Designing a minibinder against ribonuclease VapC

The target is ribonuclease VapC from Pseudomonadota.

Target sequence: MGNEPVIVLDTHALVWWLTGGSALSHAAKQAIAEAAQEAPVVVSAISILEIVTAVRRGRLQFARLVERWLADAHLLPELCFAPVSAEIAQLAGSLGQELHGDPADRIIAATAIILGCSLVTADEKLRTCRALTTVW

Starting binder sequence: SEEEENEKKLDKIIDKVYEERLEGEEGRAFMFELIKEVFKASDEEAEEYKELARKVIRRRLGIKEAQ

This is the structural model for those sequences.
């Protein structure tokens, strides 16, 4: 089926992908490029929370206000922000035994699982999660 | 050049979408209508400007590498 999503990015991968960051691995760059030929690249709406939070805390900077950067990102046809549905939230709660960390990580993982997508992530906790197929 | 002028017009159109607080599909649809108005374009011609608009958006985001 055309337009079925293929890949989800975690928050760091999204920022690196959009800003041309050399921090993306070769495999991640290749996987994103291949997946984007088939369907929009998916990112969880929870990554918006993470980006705004990181900017407010001084851990991330853009050349323009974060609101403008995010608005521009929402206009890209090759990028889709997936809402955090009740189904995704419920699964994210269930992942707490395996993923002990940040609720955002669990929501991102749950999004990839529900959508049947590979997850692009450098995070070792996510990369070792048995329920996920990850790329890095 | 003509392309530079077109890019400046598209940059202003994208700012206008932001001012209206529109996002996603709604934002892209509004942008498409503004492209038709500003460039006096048919639907078919406006589709061609959408690719240039995508490039302008990518530049605004800080994407450095050519596609």
């Amino acid at each position: 089926m055309g337009n079925e999503p293929v890949i989800v990015l975690d928050t760091h991968a999204l920022v690196w992908w959009l800003t041309g960051g050399s921090a993306l691995s070769h495999a991640a760059k290749q996987a994103i490029a291949e997946a984007a030929q088939e369907a929009p690249v998916v990112v969880s709406a929870i990554s918006i929370l993470e980006i705004v939070t990181a900017v407010r805390r001084g851990r991330l900077q853009f050349a323009r206000l974060v609101e403008r950067w995010l608005a521009d990102a929402h206009l890209l046809p090759e990028l889709c922000f997936a809402p955090v549905s009740a189904e995704i939230a419920q699964l994210a709660g269930s992942l707490g035994q395996e993923l002990h960390g940040d609720p955002a990580d669990r929501i991102i993982a749950a999004t990839a699982i529900i959508l049947g997508c590979s997850l692009v992530t450098a995070d070792e906790k996510l990369r070792t999660c048995r329920a996920l197929t990850t790329v890095w | 050049s003509e392309e530079e002028e077109n890019e400046k017009k598209l940059d202003k159109i994208i700012d206008k979408v932001y001012e209206e607080r529109l996002e996603g599909e709604e934002g892209r649809a509004f942008m498409f209508e503004l492209i038709k108005e500003v460039f006096k374009a048919s639907d078919e011609e406006a589709e061609e400007y959408k690719e240039l608009a995508r490039k302008v958006i990518r530049r605004r985001l800080g994407i450095k590498e050519a596609q």

Every structure and every effect on binding described here comes from a computer model's assessment of the interface, not from measurement.

The first candidate changes D to A at position 15, in the binder's first helix, where the aspartate forms a salt bridge with target R68. Computed binding goes down sharply. Alanine makes no lasting contact with the target, which suggests that the lost charge pair is an important anchor. The starting design remains the parent sequence, the best so far and the base for further mutations.

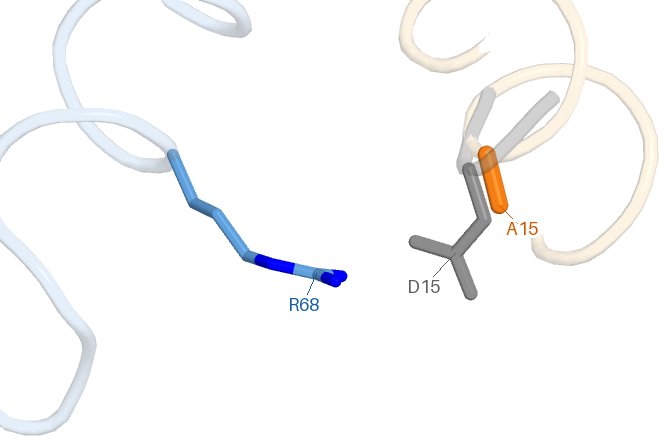
D to A at position 15 beside target R68, with the old side chain in gray, the new one in orange and the target in blue. In every panel, a dashed line is a polar contact in that particular model; a bond that most other predictions lack is treated as absent in the text.

Next door, K to E at position 16 reverses the charge of a residue that has no regular partner on the target. Predicted binding is essentially unchanged. The glutamate finds no partner either, which probably explains why its charge matters so little. The parent sequence keeps K16.

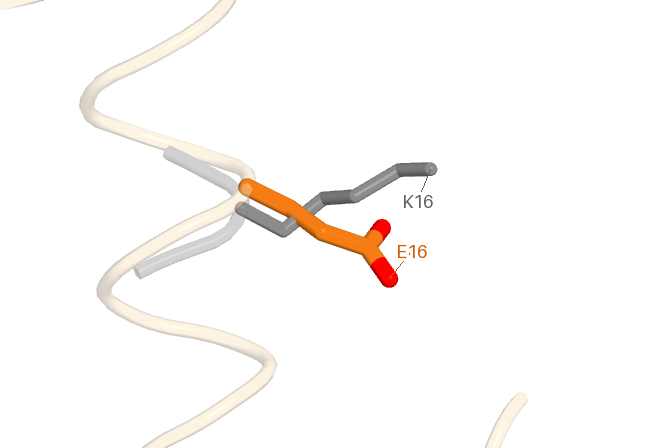
K to E at position 16, with no target residue near enough to show.

In the third helix, R to D at position 60 replaces an arginine that lies against target R64 and D72, forming a salt bridge with D72 while sitting near the positive charges of target R64 and R68. Computed binding stays about level. The aspartate only grazes R64 and D72, so relief from repulsion may be offset by the lost salt bridge and packing. The mutation is not kept.

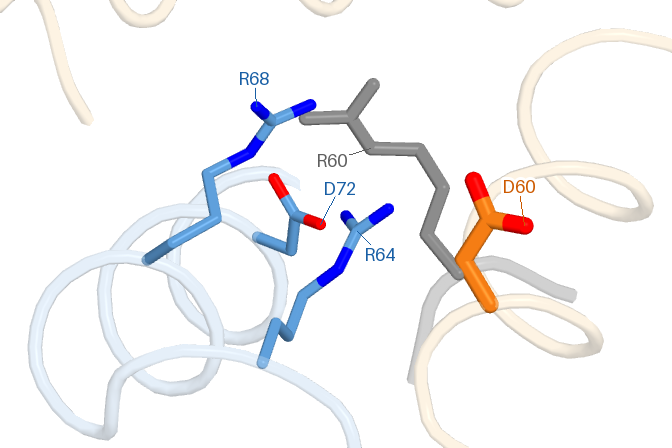
R to D at position 60, with target R64, R68 and D72.

On the same helix, R to Y at position 54 removes an arginine that rests on target P77 and pairs with target E78. This mutation is predicted to boost binding. Tyrosine keeps the P77 contact without the salt bridge, and binder R60 stops packing against target D72. Aromatic rings often stack well on proline, and a better fit of this kind may outweigh those losses. Y54 joins the parent sequence.

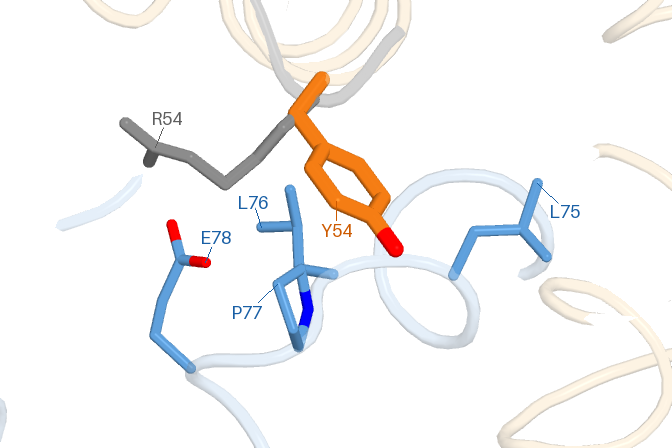
R to Y at position 54, with target L75, L76, P77 and E78.

The next candidate combines E to T at position 23 with R to Y at position 58. The glutamate, in the loop after the first helix, leans on target H74, while the arginine, in the third helix, forms a salt bridge with target E78. Together the mutations are predicted to stabilize the complex. Threonine still meets H74, and tyrosine lies against target L76 and E78, hydrogen bonding to the latter. Nearby, binder L61 trades target L76 for L18, and binder I63 gives up its packing and backbone hydrogen bond with L18 while gaining target T19. Tyrosine may suit this mix of nonpolar and charged surface, but neither mutation can be credited separately. Both are carried forward.

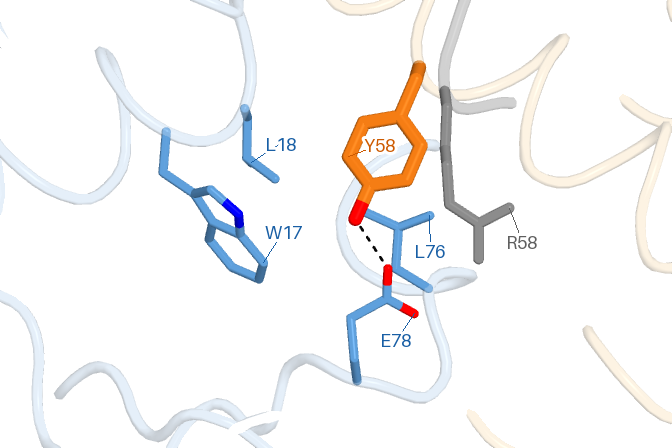
R to Y at position 58, with target W17, L18, L76 and E78.

With Y to V at position 54, a small branched side chain replaces the ring resting on target P77. Predicted binding holds roughly steady. Valine also sits against P77, while binder L61 regains target L76 and binder R28 loses a hydrogen bond to the backbone of target L75. An aromatic ring therefore seems not to be essential here, although the parent sequence keeps Y54.

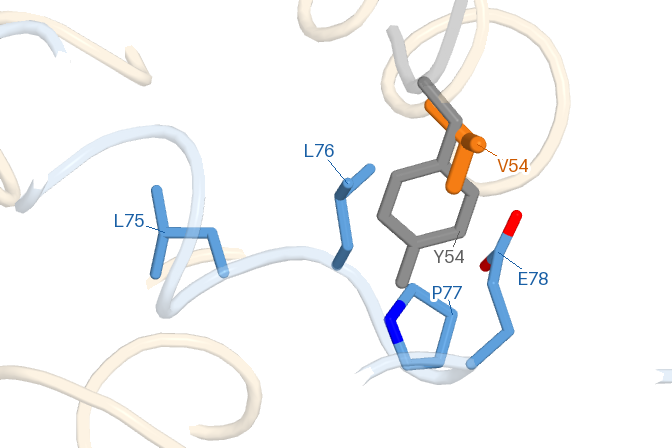
Y to V at position 54, with target L75, L76, P77 and E78.

Another candidate replaces the same partner of target P77, this time by Y to M at position 54. Predicted binding is reduced. Methionine still reaches P77, binder L61 again picks up target L76, and binder R28 loses its hydrogen bond to the L76 backbone. These contacts do not clearly separate methionine from valine. One possibility is that the proline is better matched by a side chain with little freedom to move, such as tyrosine or valine, than by a long flexible one, such as methionine or arginine. Y54 stays.

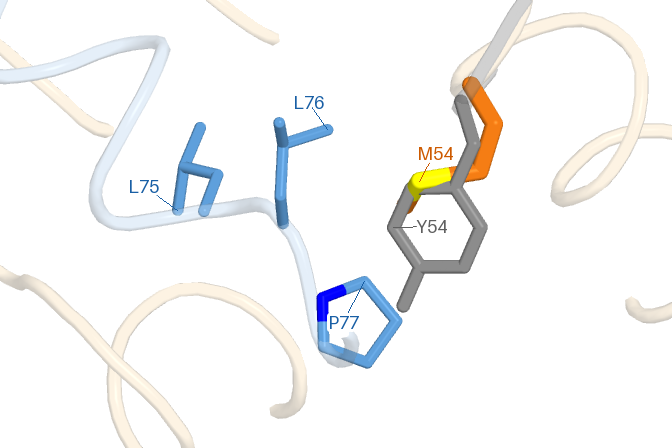
Y to M at position 54, with target L75, L76 and P77.

Back in the first helix, Y to Q at position 18 exchanges a ring that lies against target R68 and A71 for an amide. By the model, this candidate is less likely to bind. Glutamine keeps the A71 contact and hydrogen bonds to target R68 and D72, and binder D15 gains a salt bridge with target R64. Polar contacts must compete with water, so the new ones probably fail to repay the loss of ring packing against R68. The binder retains Y18.

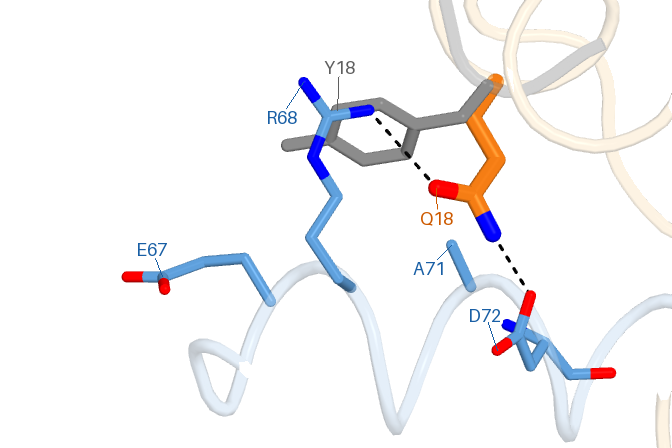
Y to Q at position 18, with target E67, R68, A71 and D72.

In the second helix, R to F at position 28 replaces an arginine that fits against target L75 and P77 and hydrogen bonds to the backbone of target L75 and L76. The mutation is predicted to destabilize the complex severely. Phenylalanine only brushes L75, and binder V17 loses its own contact with that leucine. The likely reason is that arginine can donate hydrogen bonds to exposed backbone carbonyls, which a phenyl ring cannot do. R28 remains.

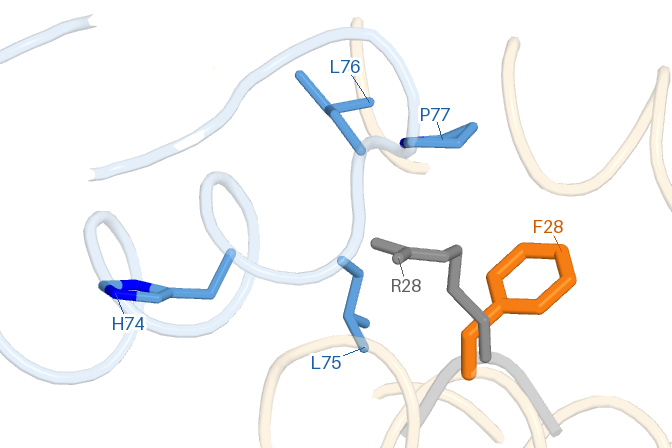
R to F at position 28, with target H74, L75, L76 and P77.

The following candidate pairs R to M at position 28 with L to I at position 61. The arginine holds the target's L75 to P77 stretch, and the leucine, in the third helix, nestles among target L18, W69, D72 and A73, with a backbone hydrogen bond to W69. Computed binding falls steeply. Methionine scarcely reaches L75, whereas isoleucine preserves the leucine's contacts and adds target L76. Binder Y18 also gains target E67, and binder I63 loses target T19. The missing arginine is the more plausible cause, given the previous candidate, but the effect of isoleucine alone is unknown. Neither mutation is kept.

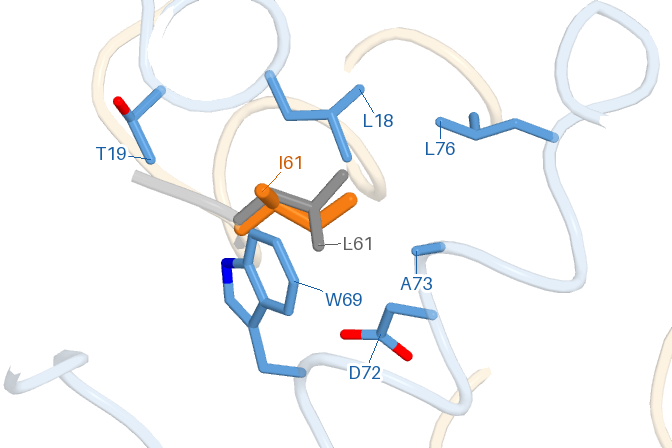
L to I at position 61, with target L18, T19, W69, D72, A73 and L76.

In the loop after the third helix, G to E at position 62 adds a side chain where glycine only skims target T19 and A63. There is no appreciable change in predicted binding. Glutamate settles against T19, but this contact apparently adds little, and the parent sequence keeps its glycine.

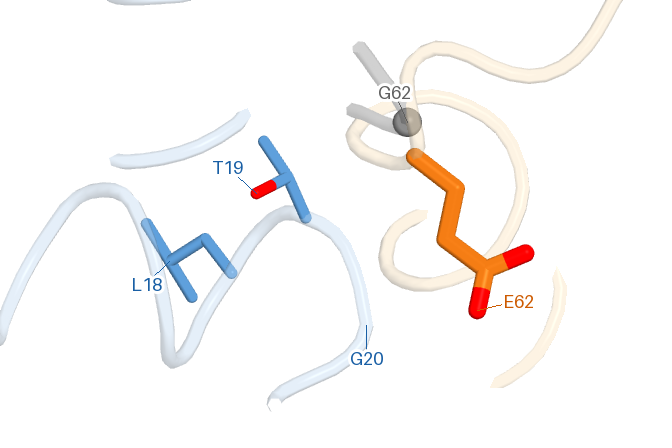
G to E at position 62, with target L18, T19 and G20.

The mutation L to N at position 61 puts a polar side chain where leucine meets target L18, W69, D72 and A73. It is predicted to diminish binding greatly. Asparagine stays against W69 and D72 and hydrogen bonds to D72, but the contacts with L18 and A73 disappear, as does the backbone hydrogen bond to W69. Binder D15 gains a salt bridge with target R64. As at position 18, new polar contacts seem a poor substitute for nonpolar packing. L61 stays.

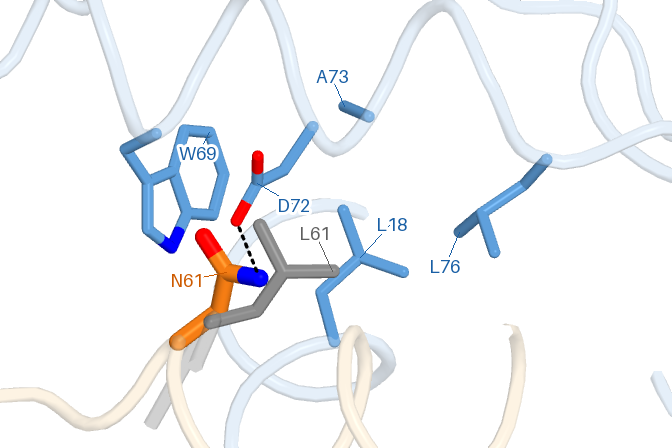
L to N at position 61, with target L18, W69, D72, A73 and L76.

Further along the binder's terminal loop, I to R at position 63 replaces an isoleucine that touches target T19 and F62. Computed binding goes up. Arginine keeps T19, leaves F62 and forms a hydrogen bond to the backbone of target W17. Its length and hydrogen bond donors probably let it reach a carbonyl that isoleucine cannot engage, much as binder R28 does elsewhere. R63 enters the parent sequence.

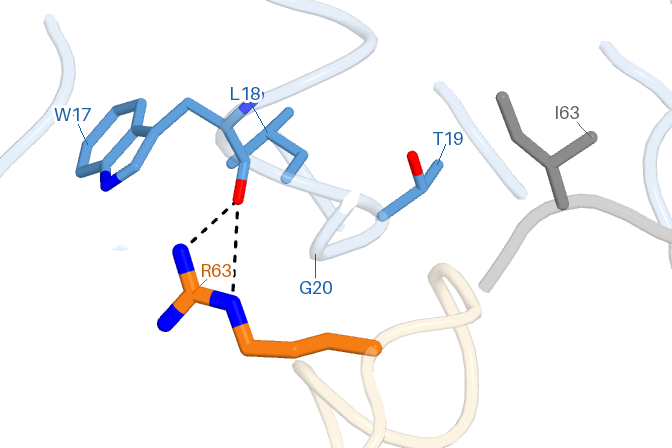
I to R at position 63, with the old binder laid onto the new pose and target W17, L18, T19 and G20 shown.

In the first helix, I to V at position 14 shortens a side chain that makes only glancing contact with target D72 and L75. The model finds this candidate about as likely to bind as the parent sequence. Valine skims the same residues, so the missing carbon presumably contributes little to the interface. I14 is retained.

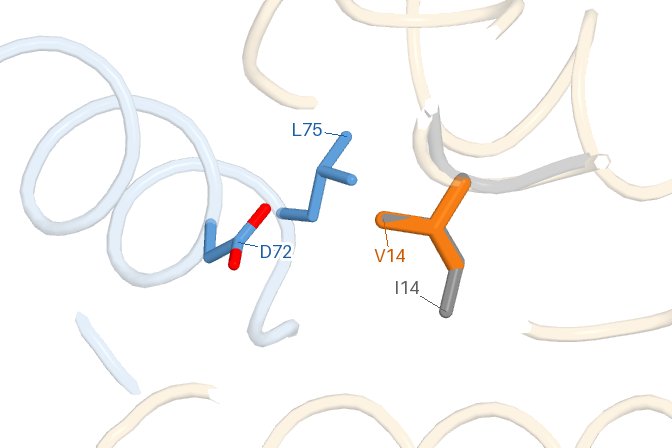
I to V at position 14, with target D72 and L75.

R to F at position 28 now appears in the updated parent sequence, where the arginine rests on target L75 and P77 and hydrogen bonds to the backbone of target L76. Predicted binding is reduced, though less drastically than before. The ring lies against P77 but loses the L75 contact and the hydrogen bond, again suggesting that nonpolar contact alone cannot replace this arginine. The mutation is dropped.

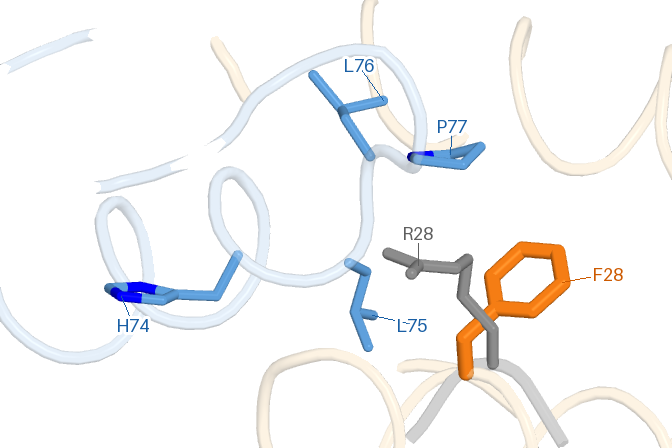
R to F at position 28 in the updated parent sequence, with target H74, L75, L76 and P77.

Y to F at position 18 removes the hydroxyl from the ring that covers target R68 and A71. Computed binding remains about the same. Phenylalanine keeps both contacts and also meets target E67. Taken with the glutamine result, this points to the ring as the useful part of the tyrosine. The parent sequence keeps Y18.

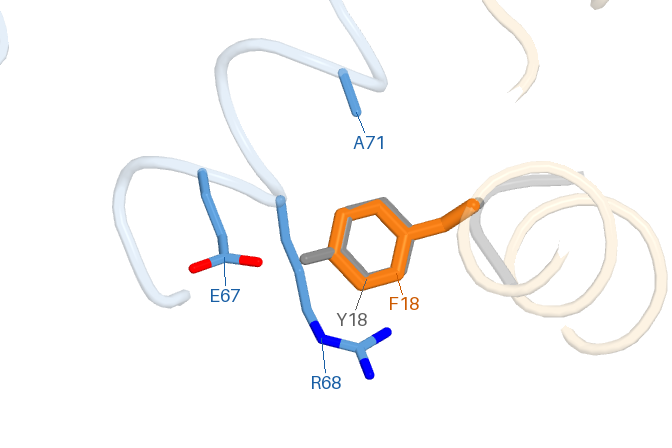
Y to F at position 18, with target E67, R68 and A71.

The best design overall carries E to T at position 23, R to Y at position 54, R to Y at position 58 and I to R at position 63. Its predicted binding is greatly improved over the starting design, and the model is confident in its interface.

Final binder sequence: SEEEENEKKLDKIIDKVYEERLTGEEGRAFMFELIKEVFKASDEEAEEYKELAYKVIYRRLGRKEAQ

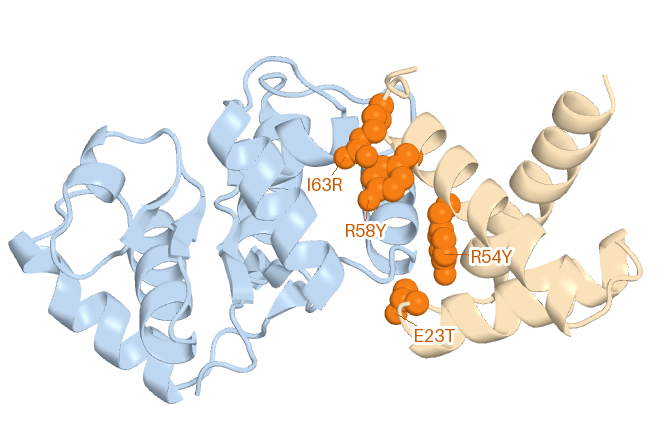
The whole final complex, with the target in pale blue, the binder in pale orange and side chains that differ from the start as orange spheres.

Against this target, the predictions favor a binder with a few well-placed polar anchors: aspartate at position 15 to pair with target R68, arginine at 28 to bond with the target backbone around L76, and arginine at 63 to reach the backbone of target W17. For packing, they favor an aromatic ring at 18 against target R68 and A71, leucine at 61 among target L18, W69 and A73, and tyrosine or valine at 54 on target P77. Threonine at 23 and tyrosine at 58 are favored as a pair. Binder V17 and I57, which cover target L75, and binder G24, which shares a backbone hydrogen bond with target H74, also belong to the modelled interface, although no candidate tests them.

The substitutions tried at binder positions 14, 16, 60 and 62 make little computed difference. The predictions argue against removing the charge at 15, replacing the arginine at 28 with a nonpolar residue, placing a long flexible side chain at 54, or trading the packing at 18 or 61 for an amide, even one that makes new hydrogen bonds.